The surface covered by this nanobody (VHH) consisted mostly of β-strands and adjoining loops of a bacterial cupin type-1 domain-containing protein. All structures and changes in binding were computational predictions, and none was checked by experiment.

Target: MLNVLQGIPYQAEGMGKRKLVDEKHLLVMQIALRAGQAVPQHNANSNVHLLVLSGEVTVTIDNDGHMLKQGDLLAVAFKSAMSIKNIGAQEATFLVIKTPNPCEMQK

Starting binder: QVQLQESGGGLVQAGGSLRLSCKASGIIFSDDVMTWYRQAPGKERELVALIDIRSSTYTVDSVKGRFTISRDNVQNTVYLEMNNLKPEDTAVYYCNADLPFEPEEYWGQGTQVTVSS

Computed backbone of the complex, before any changes:
Amino acid sequence: MLNVLQGIPYQAEGMGKRKLVDEKHLLVMQIALRAGQAVPQHNANSNVHLLVLSGEVTVTIDNDGHMLKQGDLLAVAFKSAMSIKNIGAQEATFLVIKTPNPCEMQK
Amino acid sequence: QVQLQESGGGLVQAGGSLRLSCKASGIIFSDDVMTWYRQAPGKERELVALIDIRSSTYTVDSVKGRFTISRDNVQNTVYLEMNNLKPEDTAVYYCNADLPFEPEEYWGQGTQVTVSS
């Protein structure tokens, strides 16, 4: 049993991340952003769901902005361009849930 | 396997120019953020520049206006064009593929840039 609210990998420089699940059908990463930190724009390499565990983040998907707060779940389709920024004053952490594991998408 | 290979370093006089290249393989280059870092002797590695999938760029203030990052998605190569080089730019320059939601980071072996006064 893992408590994802313990040992959250915040970093002084750049986003923090850790792997929670790495299986054929599922990759789960946890992302930690201090105030002002961001995830630069990239294309989703699988079908993604973002789940905010604490704090708030702004997610941009193909030019559409979404403000996510604790408990919000957002789907991001494969190949969508996404970026994420913590524009607030507090730390934020969220799960990135990928189905299937991206290694299964590269065929 | 992901492989990053830097090139283009060398010795140059202050005020001179160099272009660094980093060729990537084993990733879908057009989907990922590419970054240059540098590490001077006795100092921590520091961010220099990054470029996202839309070719939007960020450069740190100490090199803004002098260094330009760019990418060629056909050649799977990221570039750092360095102009008006100063002795304080002397460092090993590293290419990095930051796959934001993946557990691994990938680094090249680095290329030395030495700027003489």

Numbering is sequential along each chain, without an antibody scheme. Mutations are in the binder, and the residues they contacted belong to the target. Initially, CDR1 and CDR2 lay along target P40–N43, while CDR3 reached a largely hydrophobic patch and nearby lysines. Each trial was made from the parent, the best design up to that point.

## Trial 1: D98G/E102D

In CDR3, D98 formed a salt bridge with target K17, while E102 bonded to K17 through its backbone, hydrogen-bonded to N45 and paired with K98. With both mutations, the complex was predicted to be far more stable, and this became the parent. G98 made no lasting contact, D102 kept the glutamate's interactions, and binder L99 gained target H42 and N45. Glycine's flexibility or the shorter acid may have let the loop settle closer.

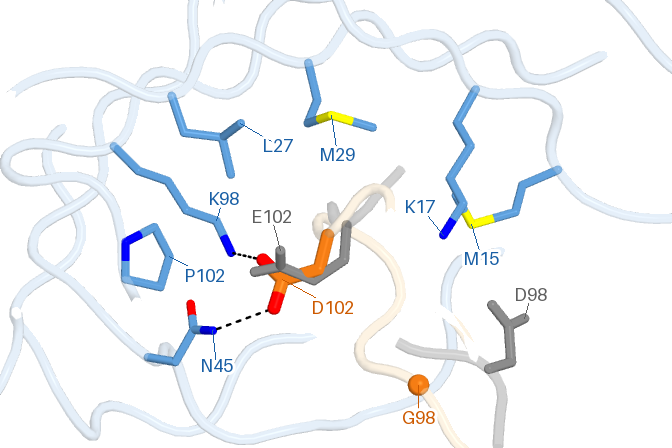
D98G/E102D near target K17, N45 and K98, with old side chains gray, new ones orange and target residues blue. These views use one predicted model apiece and draw its polar contacts as dashes; a bond that most other predictions lack is treated as absent in the text.

## Trial 2: I53T

I53 in CDR2 rested against target Q41 and H42, with a backbone hydrogen bond to Q41. I53T appeared to impair predicted binding. Threonine added hydrogen bonds to Q41, but these probably did not repay the loss of nonpolar surface.

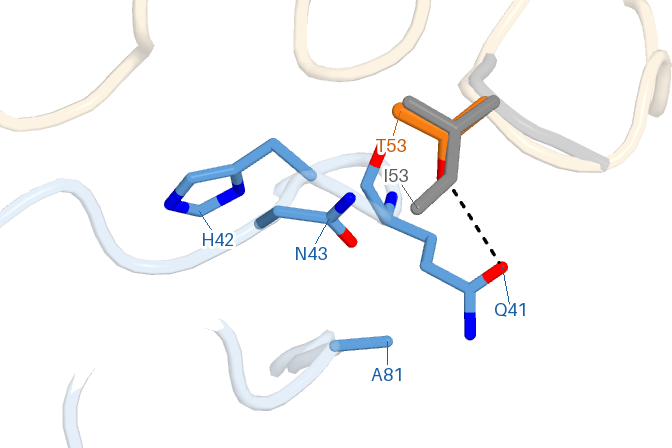
I53T beside target Q41 and H42.

## Trial 3: D31E/D52R

D31 in CDR1 hydrogen-bonded to target N43 through backbone and side chain, and D52 in CDR2 touched Q41. In terms of predicted binding, the pair was a large step backward. No reliable complex emerged, so contacts could not explain the loss.

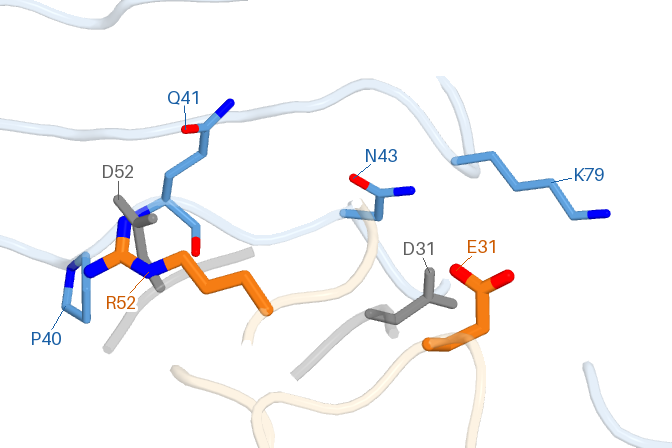
D31E/D52R with target P40, Q41, N43 and K79.

## Trial 4: L50D/F101L

L50 in CDR2 grazed target P40, while F101 in CDR3 sat among I31, V39, H42, M82, I84, F94 and V96. This variant was predicted to bind more weakly than the parent. D50 made no persistent contact, and L101 no longer reached I84 or F94. Either the new charge or the reduced packing could have been responsible.

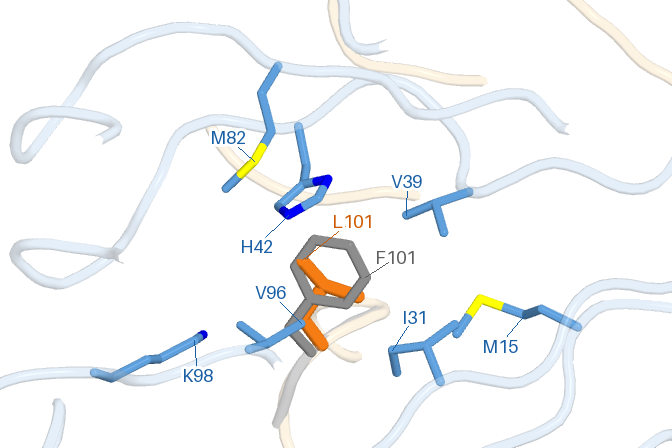
F101L among target I31, V39, H42, M82 and V96.

## Trial 5: D31R/I53L

D31 held target N43, and I53 lay against Q41 and H42. As a variant of the parent, D31R/I53L was computed to be a weaker binder. R31 left N43, L53 lost the backbone bond to Q41, and binder L99 lost H42 and N45. New contacts with target E13 and P40 apparently did not compensate.

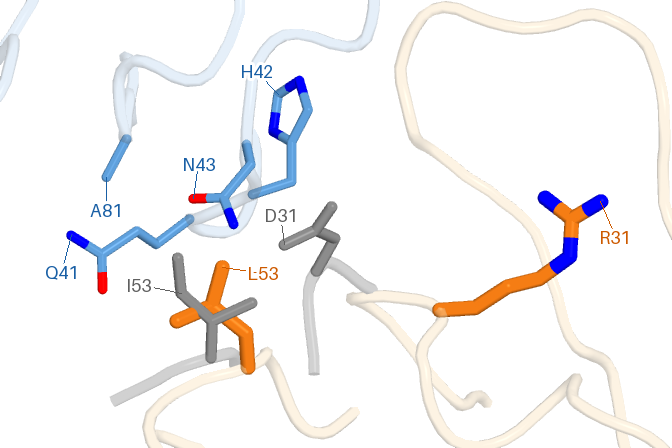
D31R/I53L near target Q41, H42 and N43.

## Trial 6: L50W/L99T

L50 only brushed target P40, and L99 in CDR3 leaned on H42 and N45. For this pair, predicted affinity fell. W50 packed against P40, while T99 kept leucine's partners and added a hydrogen bond to N45. These gains did not explain the outcome.

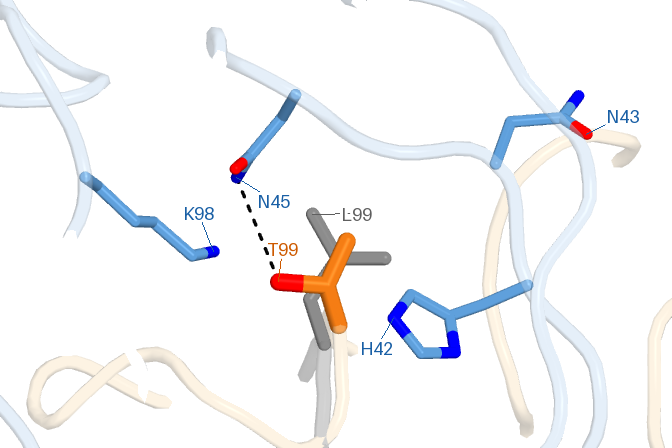
L99T beside target H42 and N45.

## Trial 7: D31G

D31 both packed against and hydrogen-bonded to target N43. With glycine there, the complex was predicted to be less stable. G31 only skimmed H42 and N43, and even the backbone bond disappeared, suggesting that the aspartate side chain held CDR1 in place.

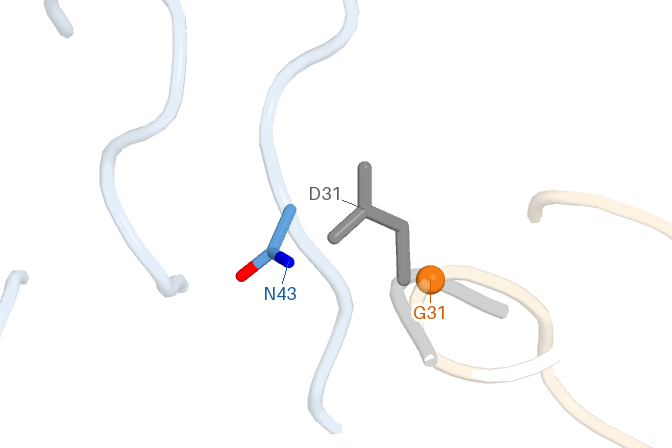
D31G next to target N43.

## Trial 8: D52E/F101L

D52 touched target Q41, and F101 occupied the hydrophobic patch. D52E/F101L appeared to improve predicted binding and became the parent. The longer E52 reached P40 and hydrogen-bonded to the Q41 backbone, while binder R54 gained a salt bridge with target D62. Binder I53 gained N43 but lost its backbone bond to Q41. L101 again missed I84 and F94 but bonded to K98 through its backbone. Since F101L also featured in trial 4, its effect alone remained uncertain.

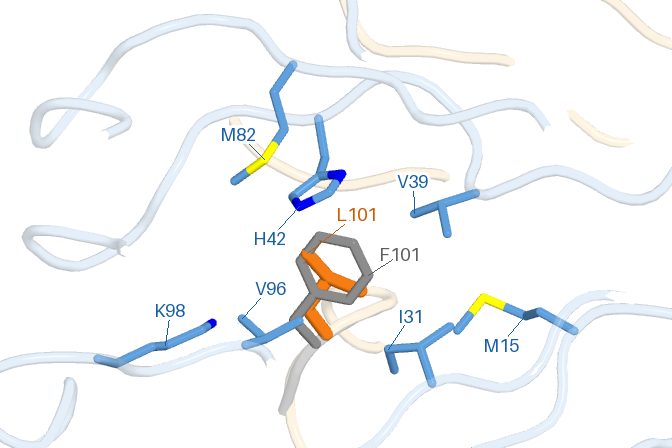
F101L with target I31, V39, M82, V96 and K98.

## Trial 9: P100L/D102E

P100 in CDR3 contacted target M15, V39, P40 and H42, with a backbone bond to K17; D102 engaged K17, N45 and K98. In predicted binding, the pair fell far behind the parent. L100 lost H42 and K17, and binder L99 and L101 also shed contacts, although E102 kept its polar partners. Removing proline's rigidity or lengthening the acid may have displaced the loop.

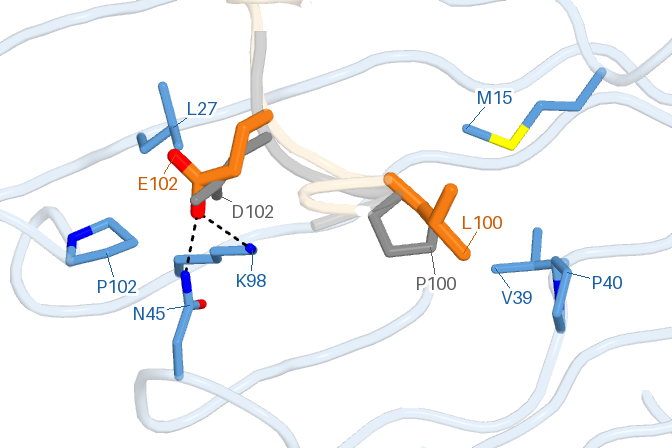
P100L/D102E near target M15, V39, N45 and K98.

## Trial 10: D31E/R54F

D31 bonded to target N43 and now also paired with K79, while R54 in CDR2 paired with D62. The variant was predicted to be a much weaker binder. E31 scarcely reached N43, and F54 lay against Q41. Losing both salt bridges and the N43 hydrogen bonds was the likely cause.

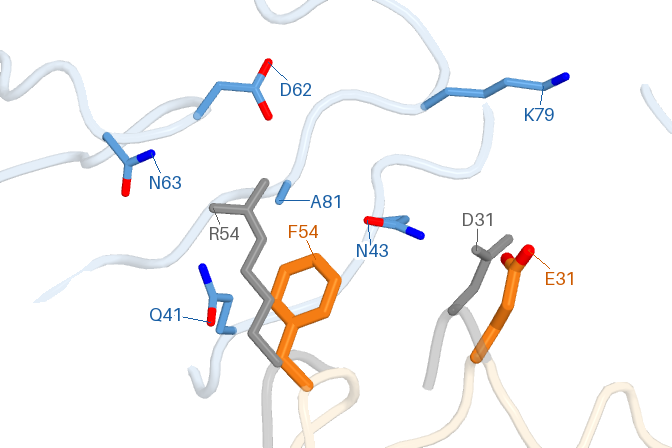
D31E/R54F with target Q41, N43, D62 and K79.

## Trial 11: E52Y/R54L

E52 contacted target P40 and Q41, and R54 formed the salt bridge with D62. Relative to the parent, E52Y/R54L was computed to bind far less effectively. Its placement was too uncertain to assign contacts, though neither replacement retained the charge of the residue it displaced.

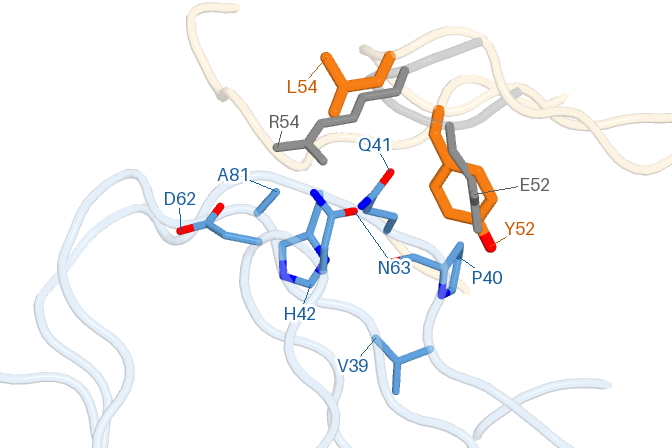
E52Y/R54L laid onto the parent's pose, near target P40, Q41 and D62.

## Trial 12: I53R

I53 nestled among target Q41, H42, N43 and A81. For I53R, predicted affinity dropped sharply, and no dependable pose was found. A long, charged side chain probably fitted poorly where a compact nonpolar one had sat.

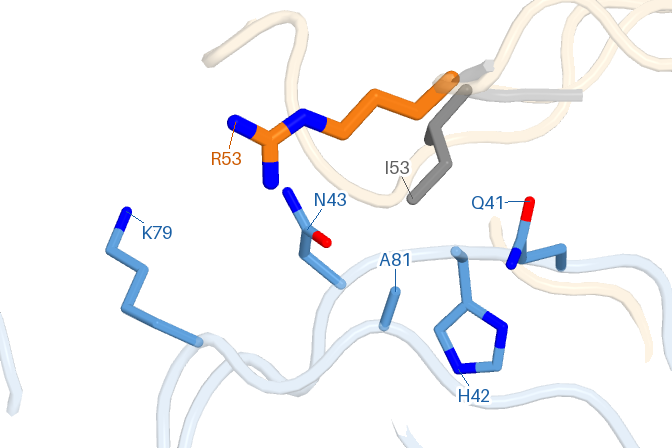
I53R laid onto the parent's pose, beside target Q41, H42, N43 and A81.

## Trial 13: D31L

D31 linked CDR1 to target N43 and K79. With leucine there, the complex was predicted to be much less stable. L31 made no sustained contact, and binder I53 lost H42, N43 and A81. Leucine's side chain can form neither hydrogen bonds nor salt bridges, which plausibly loosened both loops.

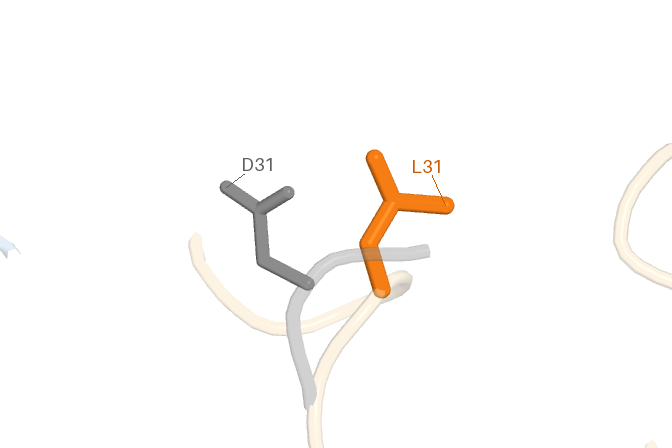
D31L, with the parent laid onto the new pose and no target residue close enough to draw.

## Trial 14: E52N/D102W

E52 hydrogen-bonded to the target Q41 backbone, while D102 engaged K17, N45 and K98. The pair appeared to impair predicted binding severely. N52 merely touched Q41, and binder R54 lost D62. W102 kept the K17 backbone bond but exchanged N45 and K98 for target L27, P102 and C103. That packing was probably a poor substitute for the lost polar interactions.

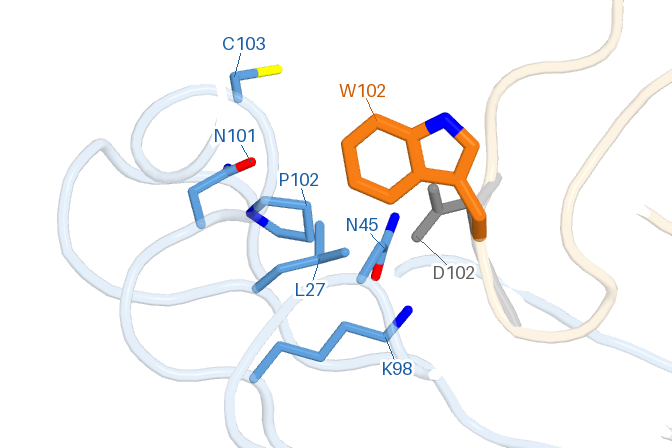
D102W among target L27, N45, K98, P102 and C103.

## Trial 15: V33H/R54K

V33 in CDR1 rested on target P40, and R54 paired with D62. In terms of predicted binding, this was a major setback. H33 still touched P40, but K54 lay against Q41 without the salt bridge, and binder D31 lost K79. Lysine's shorter reach or histidine's bulk may have disturbed these pairings.

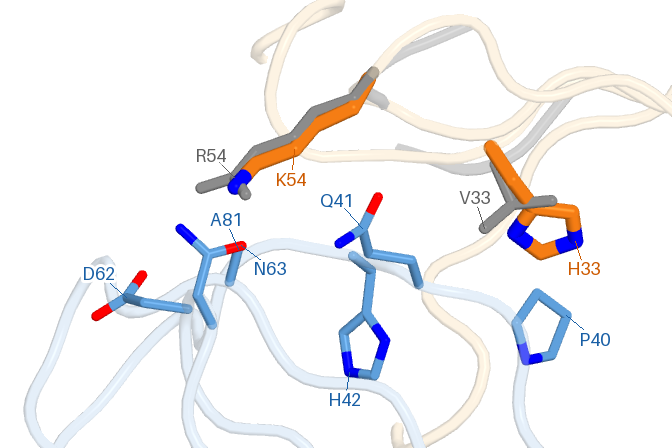
V33H/R54K near target P40, Q41 and D62.

## Trial 16: E105Q

E105 in CDR3 made only glancing contact with target K17. The E105Q variant was predicted to bind more strongly than the parent and was kept. Q105 remained just as peripheral, so the contacts did not account for the gain.

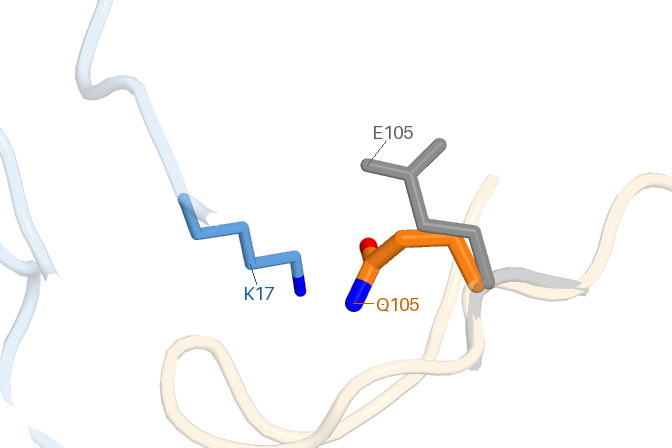
E105Q near target K17.

## Final design and target preferences

The best design carried D52E/D98G/F101L/E102D/E105Q and was predicted to bind far better than the start, with a confidently modelled interface.

Final binder: QVQLQESGGGLVQAGGSLRLSCKASGIIFSDDVMTWYRQAPGKERELVALIEIRSSTYTVDSVKGRFTISRDNVQNTVYLEMNNLKPEDTAVYYCNAGLPLDPEQYWGQGTQVTVSS

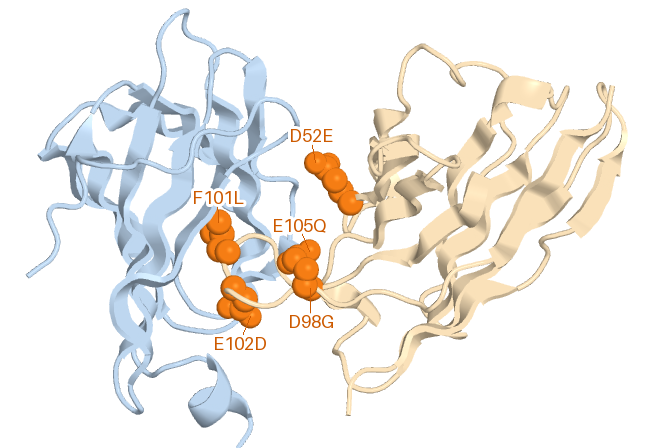
The final complex, with the target pale blue, the binder pale orange and mutated side chains as orange spheres.

Along the target's P40–N43 stretch, the predictions favored aspartate at binder position 31, facing N43 and K79, and isoleucine at 53, against Q41, H42 and A81. Single mutations supported both choices. Evidence from paired mutations also favored valine at 33 beside P40, glutamate at 52 reaching the Q41 backbone, and arginine at 54 pairing with D62.

In CDR3, the predictions favored glycine at 98 followed by nonpolar L99, P100 and L101, with L101 in the patch around target I31, V39, M82 and V96. A short acid at binder 102 suited target N45 and K98. These preferences also rested on pairs, whereas glutamine at 105 helped on its own.

The predictions argued against replacing binder D31, placing polar or charged residues at 53, or giving up salt bridges for bulky hydrophobic groups. Extra hydrogen bonds or packing did not by themselves ensure better predicted binding.